Nanobody design against a TusA-related sulfurtransferase

A phenylalanine on a short loop between helical stretches is the landmark of this site on a TusA-related sulfurtransferase from Eubacteriales. The binder is a 118-residue nanobody, with residues numbered sequentially along each chain rather than by an antibody scheme. All structures and binding outcomes here are computed, with no measured affinity behind them.

Target sequence, possibly a single domain of the protein: MIQRRMTLDHPIGLHDVRKVVERIKNIGEGEELVIQMSSQDSFRAEGIFSVLDKKDYQWTAKGGHDGNDYYIVARKR

Starting nanobody: QVQLQESGGGLVQAGGSLRLSCAASAANVDFSPMGWYRQAPGKERAAAAAAFSNGNTYAADSVKGRFTISRDNAKNTVYLQMNSLKPEDTAVYYCAAAATSRGRGIYWGQGTQVTVSS

Predicted starting complex, target first:
């Protein structure tokens, strides 16, 4: 599994959802997009979840090793 | 389908303590994180604290050292121990829970008022 990474700056908003949409277009079979953001934005990520669901991507979300970072890992279904 | 039940708010004097709890009513749904945003009068909702299923936690700088968040993964319940409360902590505290995979999103509680008098 090849991981491609992007980081969203706090605070996240609609511009960041658009960045995710553009980046995920380039994720193919056998690849994952790892989207990193501040934990304080974790409850603002619904727009990202919605676009991933709408475009038929699998995703999982998890916290980082120190609690300050939040990750969404998306892959093609 | 998912409902969050908050409890523990109220009125307290400055320097006092409160403990909030929030239980998610959905079976077989994993949440990470679970935590609280708060909204003070005239301000936007801001993150206060969050607990991840792996045991890691986040706390806003304004509450570090005073608020401690913990969770019981088996009960989908998160607790916020609020110590050394200040009038600035006065807000509606909204429990939130984020799903960990597709088909589900972010769930919010109804909010519980915390009022800290001087």
């Amino acid at each position: 599994m090849i991981q491609r990474r992007m980081t969203l700056d706090h605070p996240i908003g609609l511009h960041d959802v658009r960045k995710v949409v553009e980046r995920i277009k380039n994720i193919g079979e056998g690849e994952e997009l790892v989207i990193q953001m501040s934990s304080q934005d974790s409850f603002r990520a619904e727009g990202i979840f919605s676009v991933l669901d709408k475009k038929d991507y699998q995703w999982t979300a998890k916290g980082g090793h120190d609690g300050n970072d939040y990750y969404i890992v998306a892959r093609k279904r | 389908q998912v409902q969050l039940q908050e409890s523990g708010g109220g009125l307290v004097q400055a320097g006092g303590s409160l403990r909030l709890s929030c239980a998610a009513s959905a079976a077989n749904v994993d949440f990470s994180p679970m935590g609280w945003y708060r909204q003070a009068p005239g301000k936007e909702r801001a993150a206060a604290a969050a607990a991840f299923s792996n045991g890691n936690t986040y706390a806003a700088d304004s509450v570090k050292g005073r608020f401690t968040i913990s969770r019981d993964n088996a009960k989908n319940t998160v607790y916020l121990q609020m110590n050394s409360l200040k009038p600035e902590d006065t807000a509606v505290y909204y429990c939130a829970a984020a799903a960990t995979s597709r088909g589900r999103g972010i769930y919010w509680g109804q909010g519980t008022q915390v009022t800290v008098s001087s």

The landmark is target Phe43, surrounded at the start by binder Pro33, Tyr37, Ala96, Ala98, Ile106 and Trp108. The binder's CDR2 loop lies against target Ser39, Gln40 and the loop around Gly64, while CDR3 reaches Phe49, Asp53 and the strand carrying Trp59 and Ala61. Every replacement is made in the binder, and each candidate is built on and compared with the reference, the best design so far.

The first candidate combines Asn54 to Ala with Tyr58 to Phe, both in CDR2. Asn54 hydrogen-bonds to the backbone of target Gly64, and Tyr58 rests against target Ser39 and Gln40. Computationally, this binder compares very unfavorably with the reference. It has no reliable placement on the target. Both replacements remove a polar group, but the pair alone cannot show which matters.

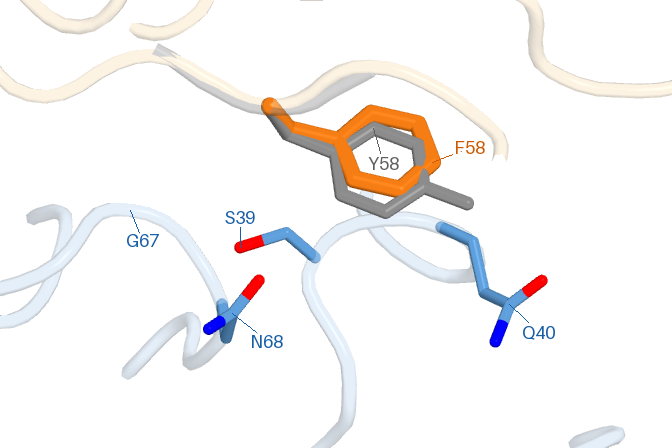
Tyr58 to Phe, laid onto the earlier design's pose near target Ser39, Gln40 and Gly67, with the old side chain gray, the new one orange and target residues blue. Dashes in these pictures mark polar contacts in a single prediction; a bond that most other predictions lack is treated as absent in the text.

Ile106 to Val shortens a CDR3 side chain that touches target Phe43, Ala45, Glu46 and Phe49. With this replacement, the binder is predicted to bind better. Valine keeps the contacts with Phe43, Glu46 and Phe49 and adds a backbone hydrogen bond to Glu46. Binder Ala50 now meets Phe43, although binder Arg102 loses its salt bridge to target Asp56. The smaller branched side chain may let the surfaces settle closer, and Val106 enters the reference.

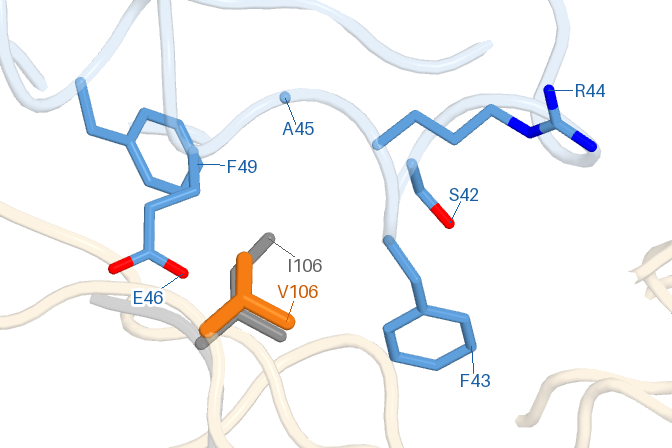
Ile106 to Val beside target Phe43, Ala45, Glu46 and Phe49.

Ala99 to Lys and Arg104 to Tyr come together in CDR3. Both original residues only graze the target, Ala99 near Phe49, Trp59, Ala61 and Tyr70, and Arg104 near Phe49, Asp53 and Trp59. In the model, this form performs far worse than the reference. Tyr104 lies against target Glu46, Phe49 and Trp59, but Lys99 makes little contact. Binder Ala50 leaves Phe43, and binder Arg45 loses its backbone hydrogen bond to target Arg44. The added bulk may displace the binder, though neither replacement can be singled out.

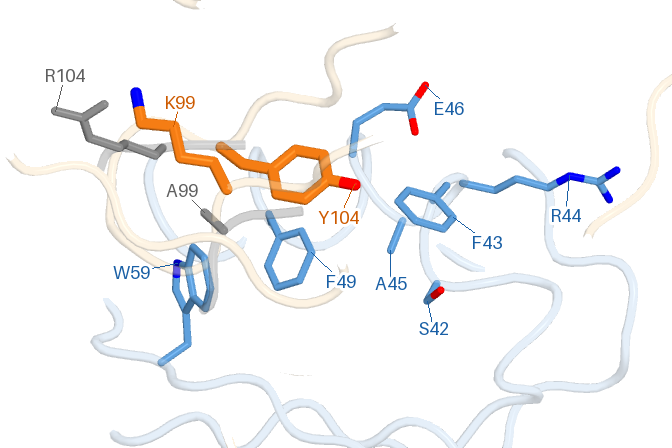
Arg104 to Tyr and Ala99 to Lys, with target Glu46, Phe49 and Trp59.

Gly35 to Lys changes a CDR1 residue at the very edge of contact with target Phe43. The replacement is predicted to be strongly unfavorable for binding, and the complex no longer takes a dependable shape. Glycine probably leaves room for the target's ring, which a long, charged side chain would crowd.

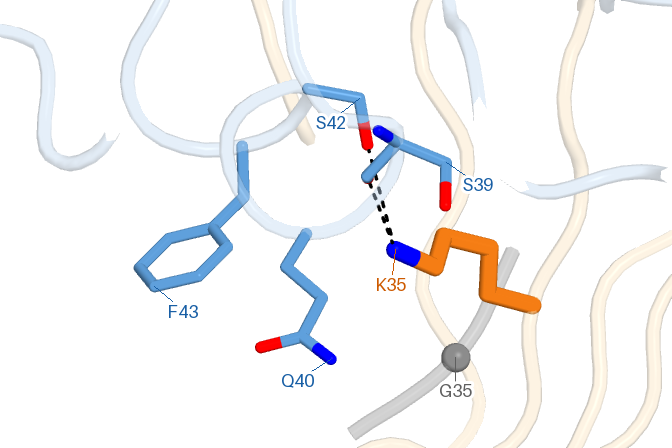
Gly35 to Lys near target Ser42 and Phe43.

Ala99 to Leu returns to the alanine lying loosely by target Phe49, Trp59, Ala61 and Tyr70. Predicted affinity drops sharply. Leucine only brushes Trp59, and binder Ala50 again parts from Phe43. Since leucine and lysine both appear in poor candidates, size is a likelier problem here than charge.

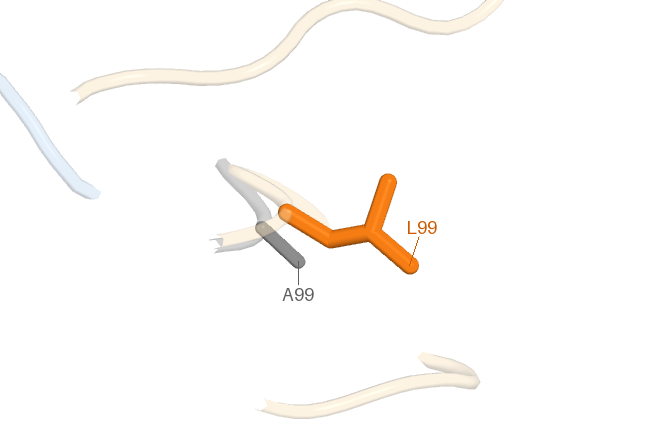
Ala99 to Leu, with no target residue close enough to be drawn.

Asn54 to Thr replaces the CDR2 amide that hydrogen-bonds to the backbone of target Gly64. The computed binding compares favorably with the reference. Threonine has no consistent target contact, while binder Arg102 regains its salt bridge to target Asp56. The local contacts do not explain the gain, though a branched side chain might steady the CDR2 turn. Thr54 is carried forward.

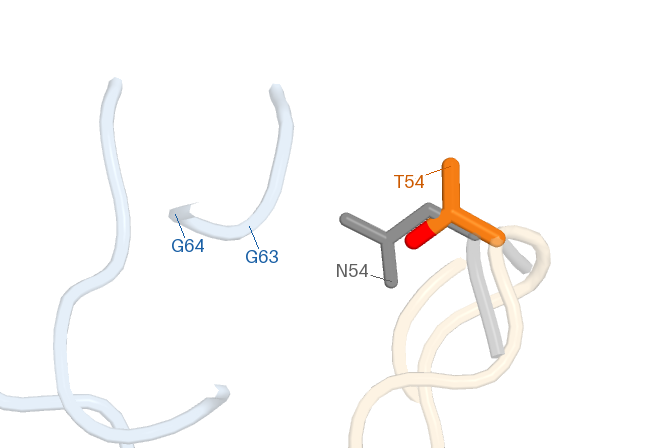
Asn54 to Thr beside target Gly63 and Gly64.

Thr100 to Ala is paired with Arg104 to Thr in CDR3. Thr100 makes a backbone-to-backbone hydrogen bond with target Ala61, and Arg104 lies loosely near target Phe49, Asp53 and Trp59. With both made, the binder is expected to bind much worse. The Ala61 bond survives, as it needs no particular side chain, and Thr104 stays peripheral. Further away, CDR2 contacts shift and binder Tyr37 loses touch with target Arg44. One or both original side chains may help shape CDR3.

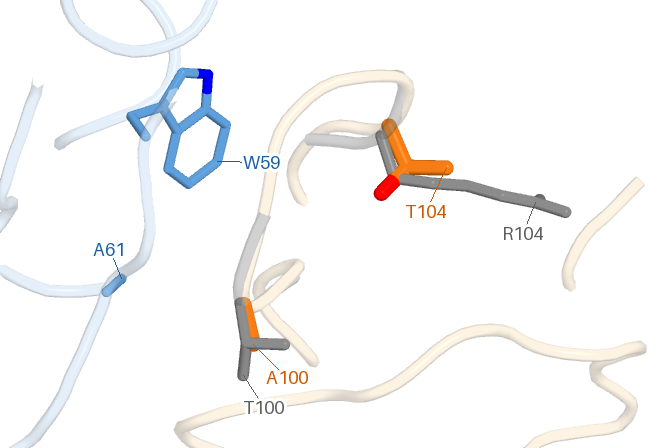
Thr100 to Ala and Arg104 to Thr, with target Trp59 and Ala61.

Pro33 to Ala in CDR1 comes with Asn56 to Ser in CDR2. Pro33 sits against target Ser42, Phe43 and Tyr70, while Asn56 hydrogen-bonds to the backbone of target Gly64 and His65 and touches Asp66. This form is modelled as performing better than the reference. Ala33 keeps the Phe43 contact, and Ser56 keeps the Gly64 bond while resting against His65. Binder Ser32 now meets target Ala61 and hydrogen-bonds to Tyr70, and binder Thr54 bonds to the backbone of target Gly63. Binder Arg102 gives up its salt bridge to target Asp53. Smaller residues may let both loops approach more closely, but the credit belongs to the pair, and both join the reference.

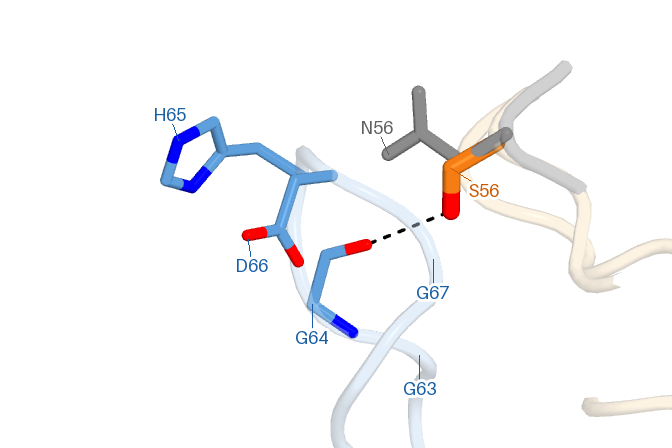
Asn56 to Ser against the target loop from Gly63 to Gly67.

Tyr58 to Leu exchanges the ring lying over target Ser39 and Gln40 for an aliphatic side chain. The prediction is very unfavorable for binding. Leucine reaches Gln40 but not Ser39, binder Ala47 loses Gln40, and binder Thr54 loses its bond to target Gly63. A flat ring probably covers this patch in a way that a branched chain cannot.

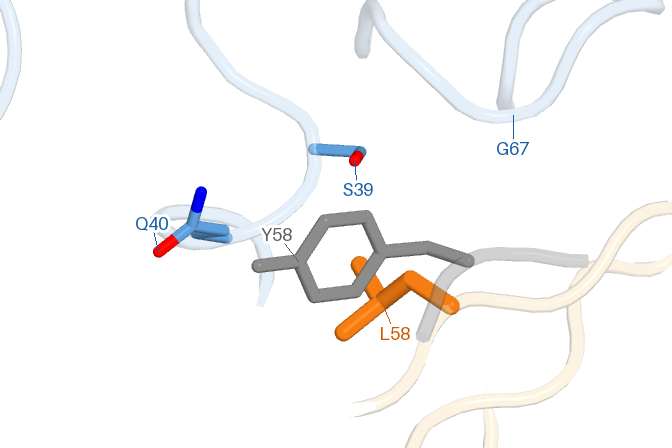
Tyr58 to Leu near target Ser39, Gln40 and Gly67.

The next candidate has Ala33 to Gly and Ser101 to Tyr. Ala33 touches target Phe43, and Ser101 in CDR3 skims target Trp59 and Thr60. Computed affinity falls steeply, and no trustworthy binding arrangement emerges. Removing the methyl group beside Phe43, adding a ring to CDR3, or both could be responsible.

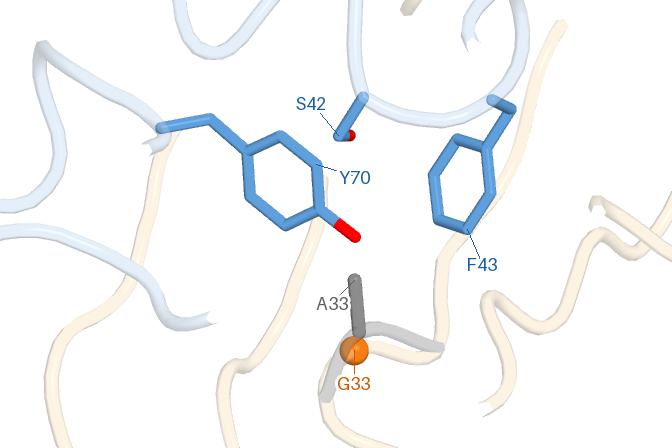
Ala33 to Gly, laid onto the earlier design's pose near target Ser42, Phe43 and Tyr70.

Phe52 to Met and Thr54 to Ser both fall in CDR2. Phe52 lies among target Ser39, Gly63, Gly67 and Tyr70, and Thr54 bonds to the Gly63 backbone. Computationally, the binder carrying them fares much worse than the reference. Methionine misses Gly67, and serine does not keep the hydrogen bond. In CDR3, binder Thr100 and Arg102 lose their bonds to the backbone of target Ala61 and Asp53, respectively, although binder Arg104 gains a salt bridge to Asp53. A looser CDR2 fit may shift the whole binder, with each replacement's share unknown.

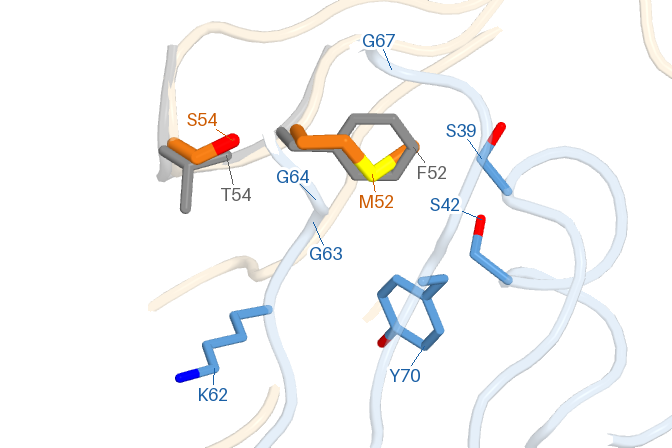
Phe52 to Met and Thr54 to Ser, with target Ser39, Gly63, Gly64, Gly67 and Tyr70.

Ala96 to Pro alters a residue at the base of CDR3 that touches target Phe43. If it is made, the binder is predicted to bind far worse. Proline still meets Phe43, but binder Thr100 and Arg102 again lose their bonds to the Ala61 and Asp53 backbone. Proline restricts the main chain and lacks an amide hydrogen, so it plausibly distorts the loop that follows.

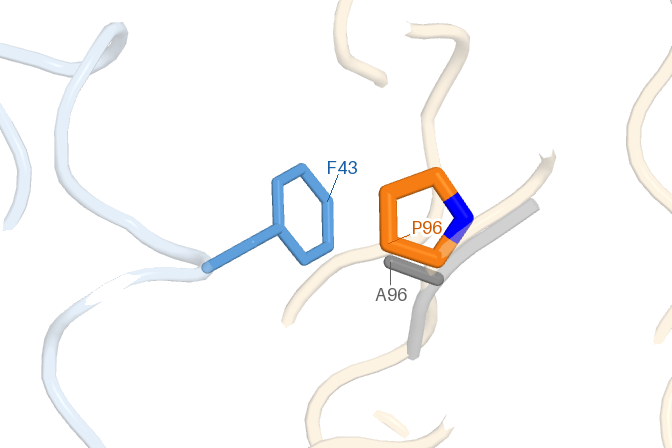
Ala96 to Pro beside target Phe43.

Ser101 to Leu changes the CDR3 serine lightly touching target Trp59 and Thr60. The leucine form performs far below the reference in the prediction. Its contact is just as faint, and binder Arg102 even recovers the salt bridge to target Asp53, so the contacts do not account for the drop. Together with the tyrosine candidate, it suggests that this position prefers something small or polar.

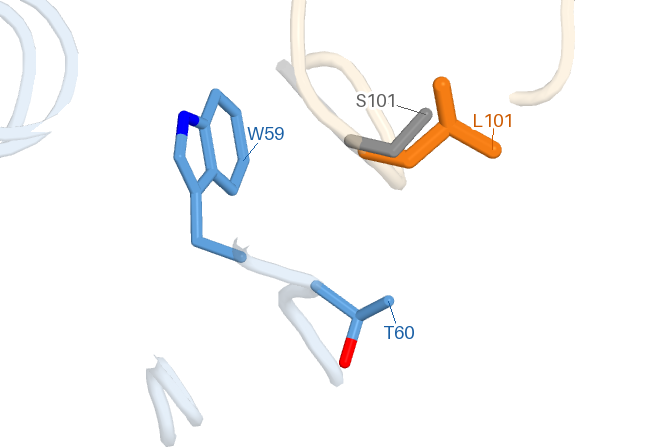
Ser101 to Leu near target Trp59 and Thr60.

Tyr58 to Glu puts an acid in place of the ring against target Ser39 and Gln40. It is computed to be highly unfavorable for binding, and the model cannot place the binder with confidence. Glutamate gives up the flat surface, and its charge may also be unwelcome near target Asp69.

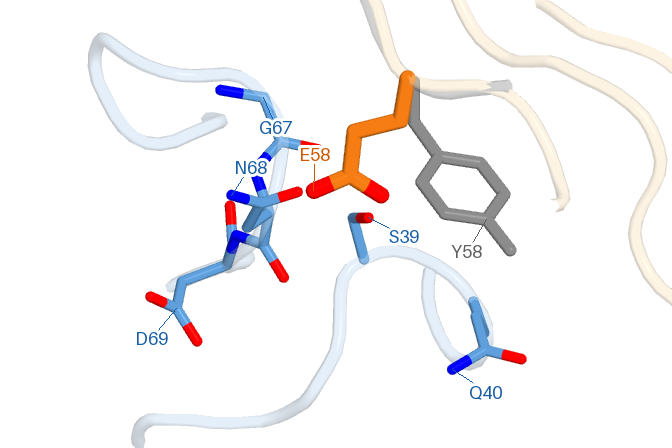
Tyr58 to Glu, laid onto the earlier design's pose near target Ser39, Gln40 and Asp69.

Ala33 to Leu is combined with Ser56 to Asp. Ala33 contacts target Phe43, while Ser56 bonds to the backbone of target Gly64 and touches His65. Predicted affinity goes down a long way, with no convincing docked structure. Leucine may crowd Phe43, and aspartate brings negative charge toward backbone carbonyls and target Asp66. Either could be enough.

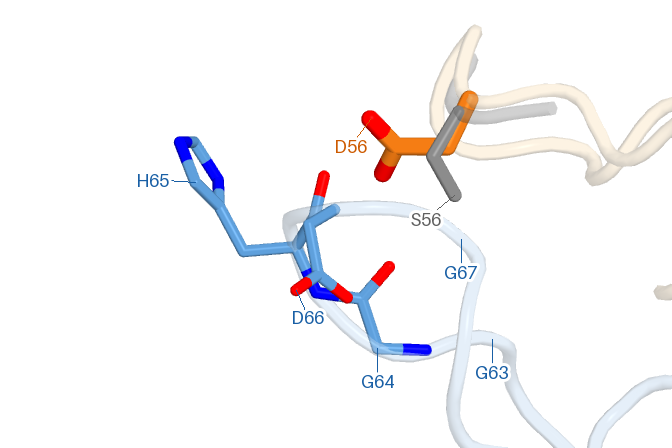
Ser56 to Asp beside target Gly64, His65 and Asp66.

Phe52 to Val shrinks the side chain spanning target Ser39, Gly63, Gly67 and Tyr70. The modelled binding compares very poorly with the reference. Valine retains only Gly63, and the neighboring hydrogen bonds rearrange, with binder Ser56 losing its bond to target Gly64. Glycines leave the target's backbone exposed, and a broad ring probably covers it better than valine or methionine does.

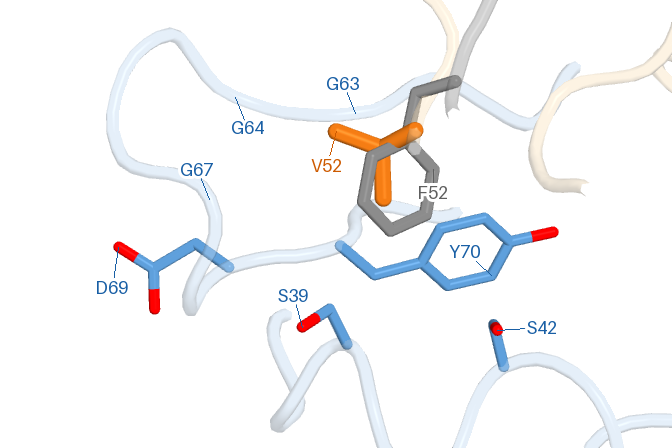
Phe52 to Val among target Ser39, Gly63, Gly67 and Tyr70.

Tyr58 to Phe, this time alone, removes the hydroxyl from the ring against target Ser39 and Gln40. The binder is expected to bind about equally well, and the reference keeps tyrosine. Phenylalanine preserves the same contacts, so the ring appears to matter more than the hydroxyl. This points to Asn54 to Ala as the likelier problem in the first candidate, although the surrounding sequence has since changed.

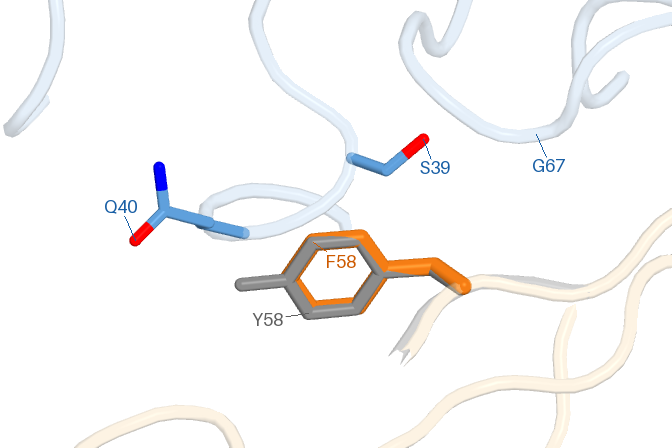
Tyr58 to Phe against target Ser39 and Gln40.

Ser56 to Phe puts a ring where serine bonds to the backbone of target Gly64 and touches His65. In the model, this form performs worse than the reference. Phenylalanine lies against His65 and Asp66, and binder Arg102 regains its salt bridge to target Asp53, but the Gly64 bond is gone. The added contacts apparently do not make up for it.

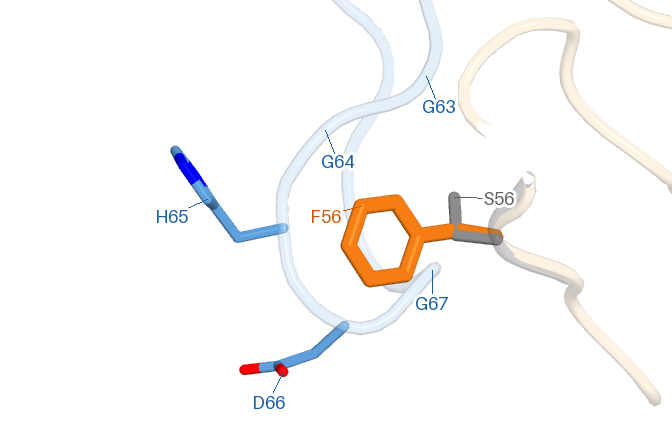
Ser56 to Phe beside target Gly64, His65 and Asp66.

Thr100 to Trp and Arg102 to Trp are made together in CDR3. Thr100 pairs through its backbone with target Ala61. Arg102 hydrogen-bonds to the backbone of target Asp53 and Tyr57 and lies along Gln58, Trp59 and the like-charged Arg77. The pair is predicted to be severely unfavorable for binding, leaving no credible pose. Tryptophan is unlikely to reproduce arginine's reach and hydrogen bonding, and the bulky rings may not fit, but their effects cannot be separated.

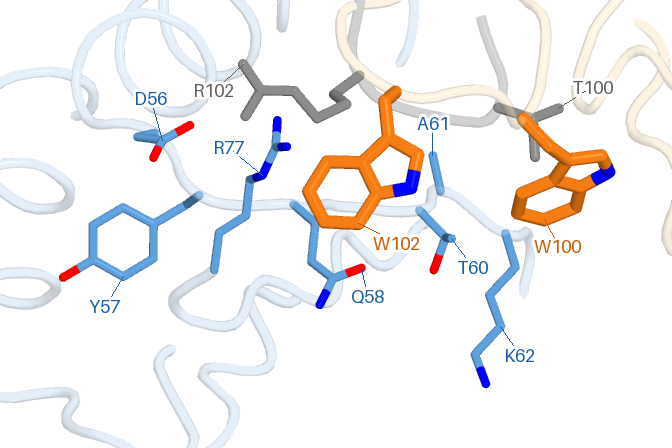
Arg102 to Trp and Thr100 to Trp, with target Tyr57, Gln58, Ala61 and Arg77.

The best design overall carries Pro33 to Ala, Asn54 to Thr, Asn56 to Ser and Ile106 to Val. It is predicted to bind far better than the starting nanobody, and its interface is modelled with confidence.

Final nanobody: QVQLQESGGGLVQAGGSLRLSCAASAANVDFSAMGWYRQAPGKERAAAAAAFSTGSTYAADSVKGRFTISRDNAKNTVYLQMNSLKPEDTAVYYCAAAATSRGRGVYWGQGTQVTVSS

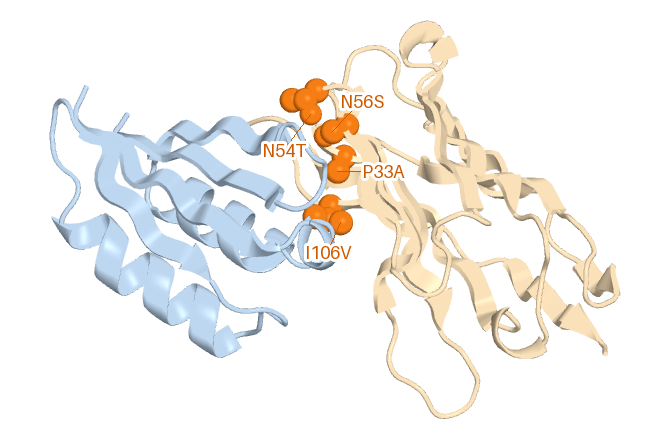
The whole final complex, with the target pale blue, the binder pale orange and the side chains that differ from the start as orange spheres.

For this target, the predictions favor a close-fitting, mostly nonpolar cradle for Phe43. On the binder, that means small residues at Ala33, Ala50, Ala96 and Ala98, open space at Gly35, and walls formed by Tyr37, Val106 and Trp108. In CDR2 they favor aromatic rings, with Phe52 against the target's glycine-rich loop and Tyr70, and tyrosine or phenylalanine at 58 over target Ser39 and Gln40. Short hydroxyl side chains, Thr54 and Ser56, suit the exposed backbone of target Gly63 and Gly64.

In CDR3, the favored arrangement pairs the Thr100 backbone with target Ala61 and extends Arg102 to the backbone of target Asp53 and Tyr57. Salt bridges in this region come and go without tracking predicted binding. The changes to avoid are bulk at binder positions 35, 99 and 101, proline at 96, loss of the ring at 52 or 58, and a large hydrophobic residue at 56. Binder Thr100, Arg102 and Arg104 are safest left alone, though they are only replaced in paired candidates.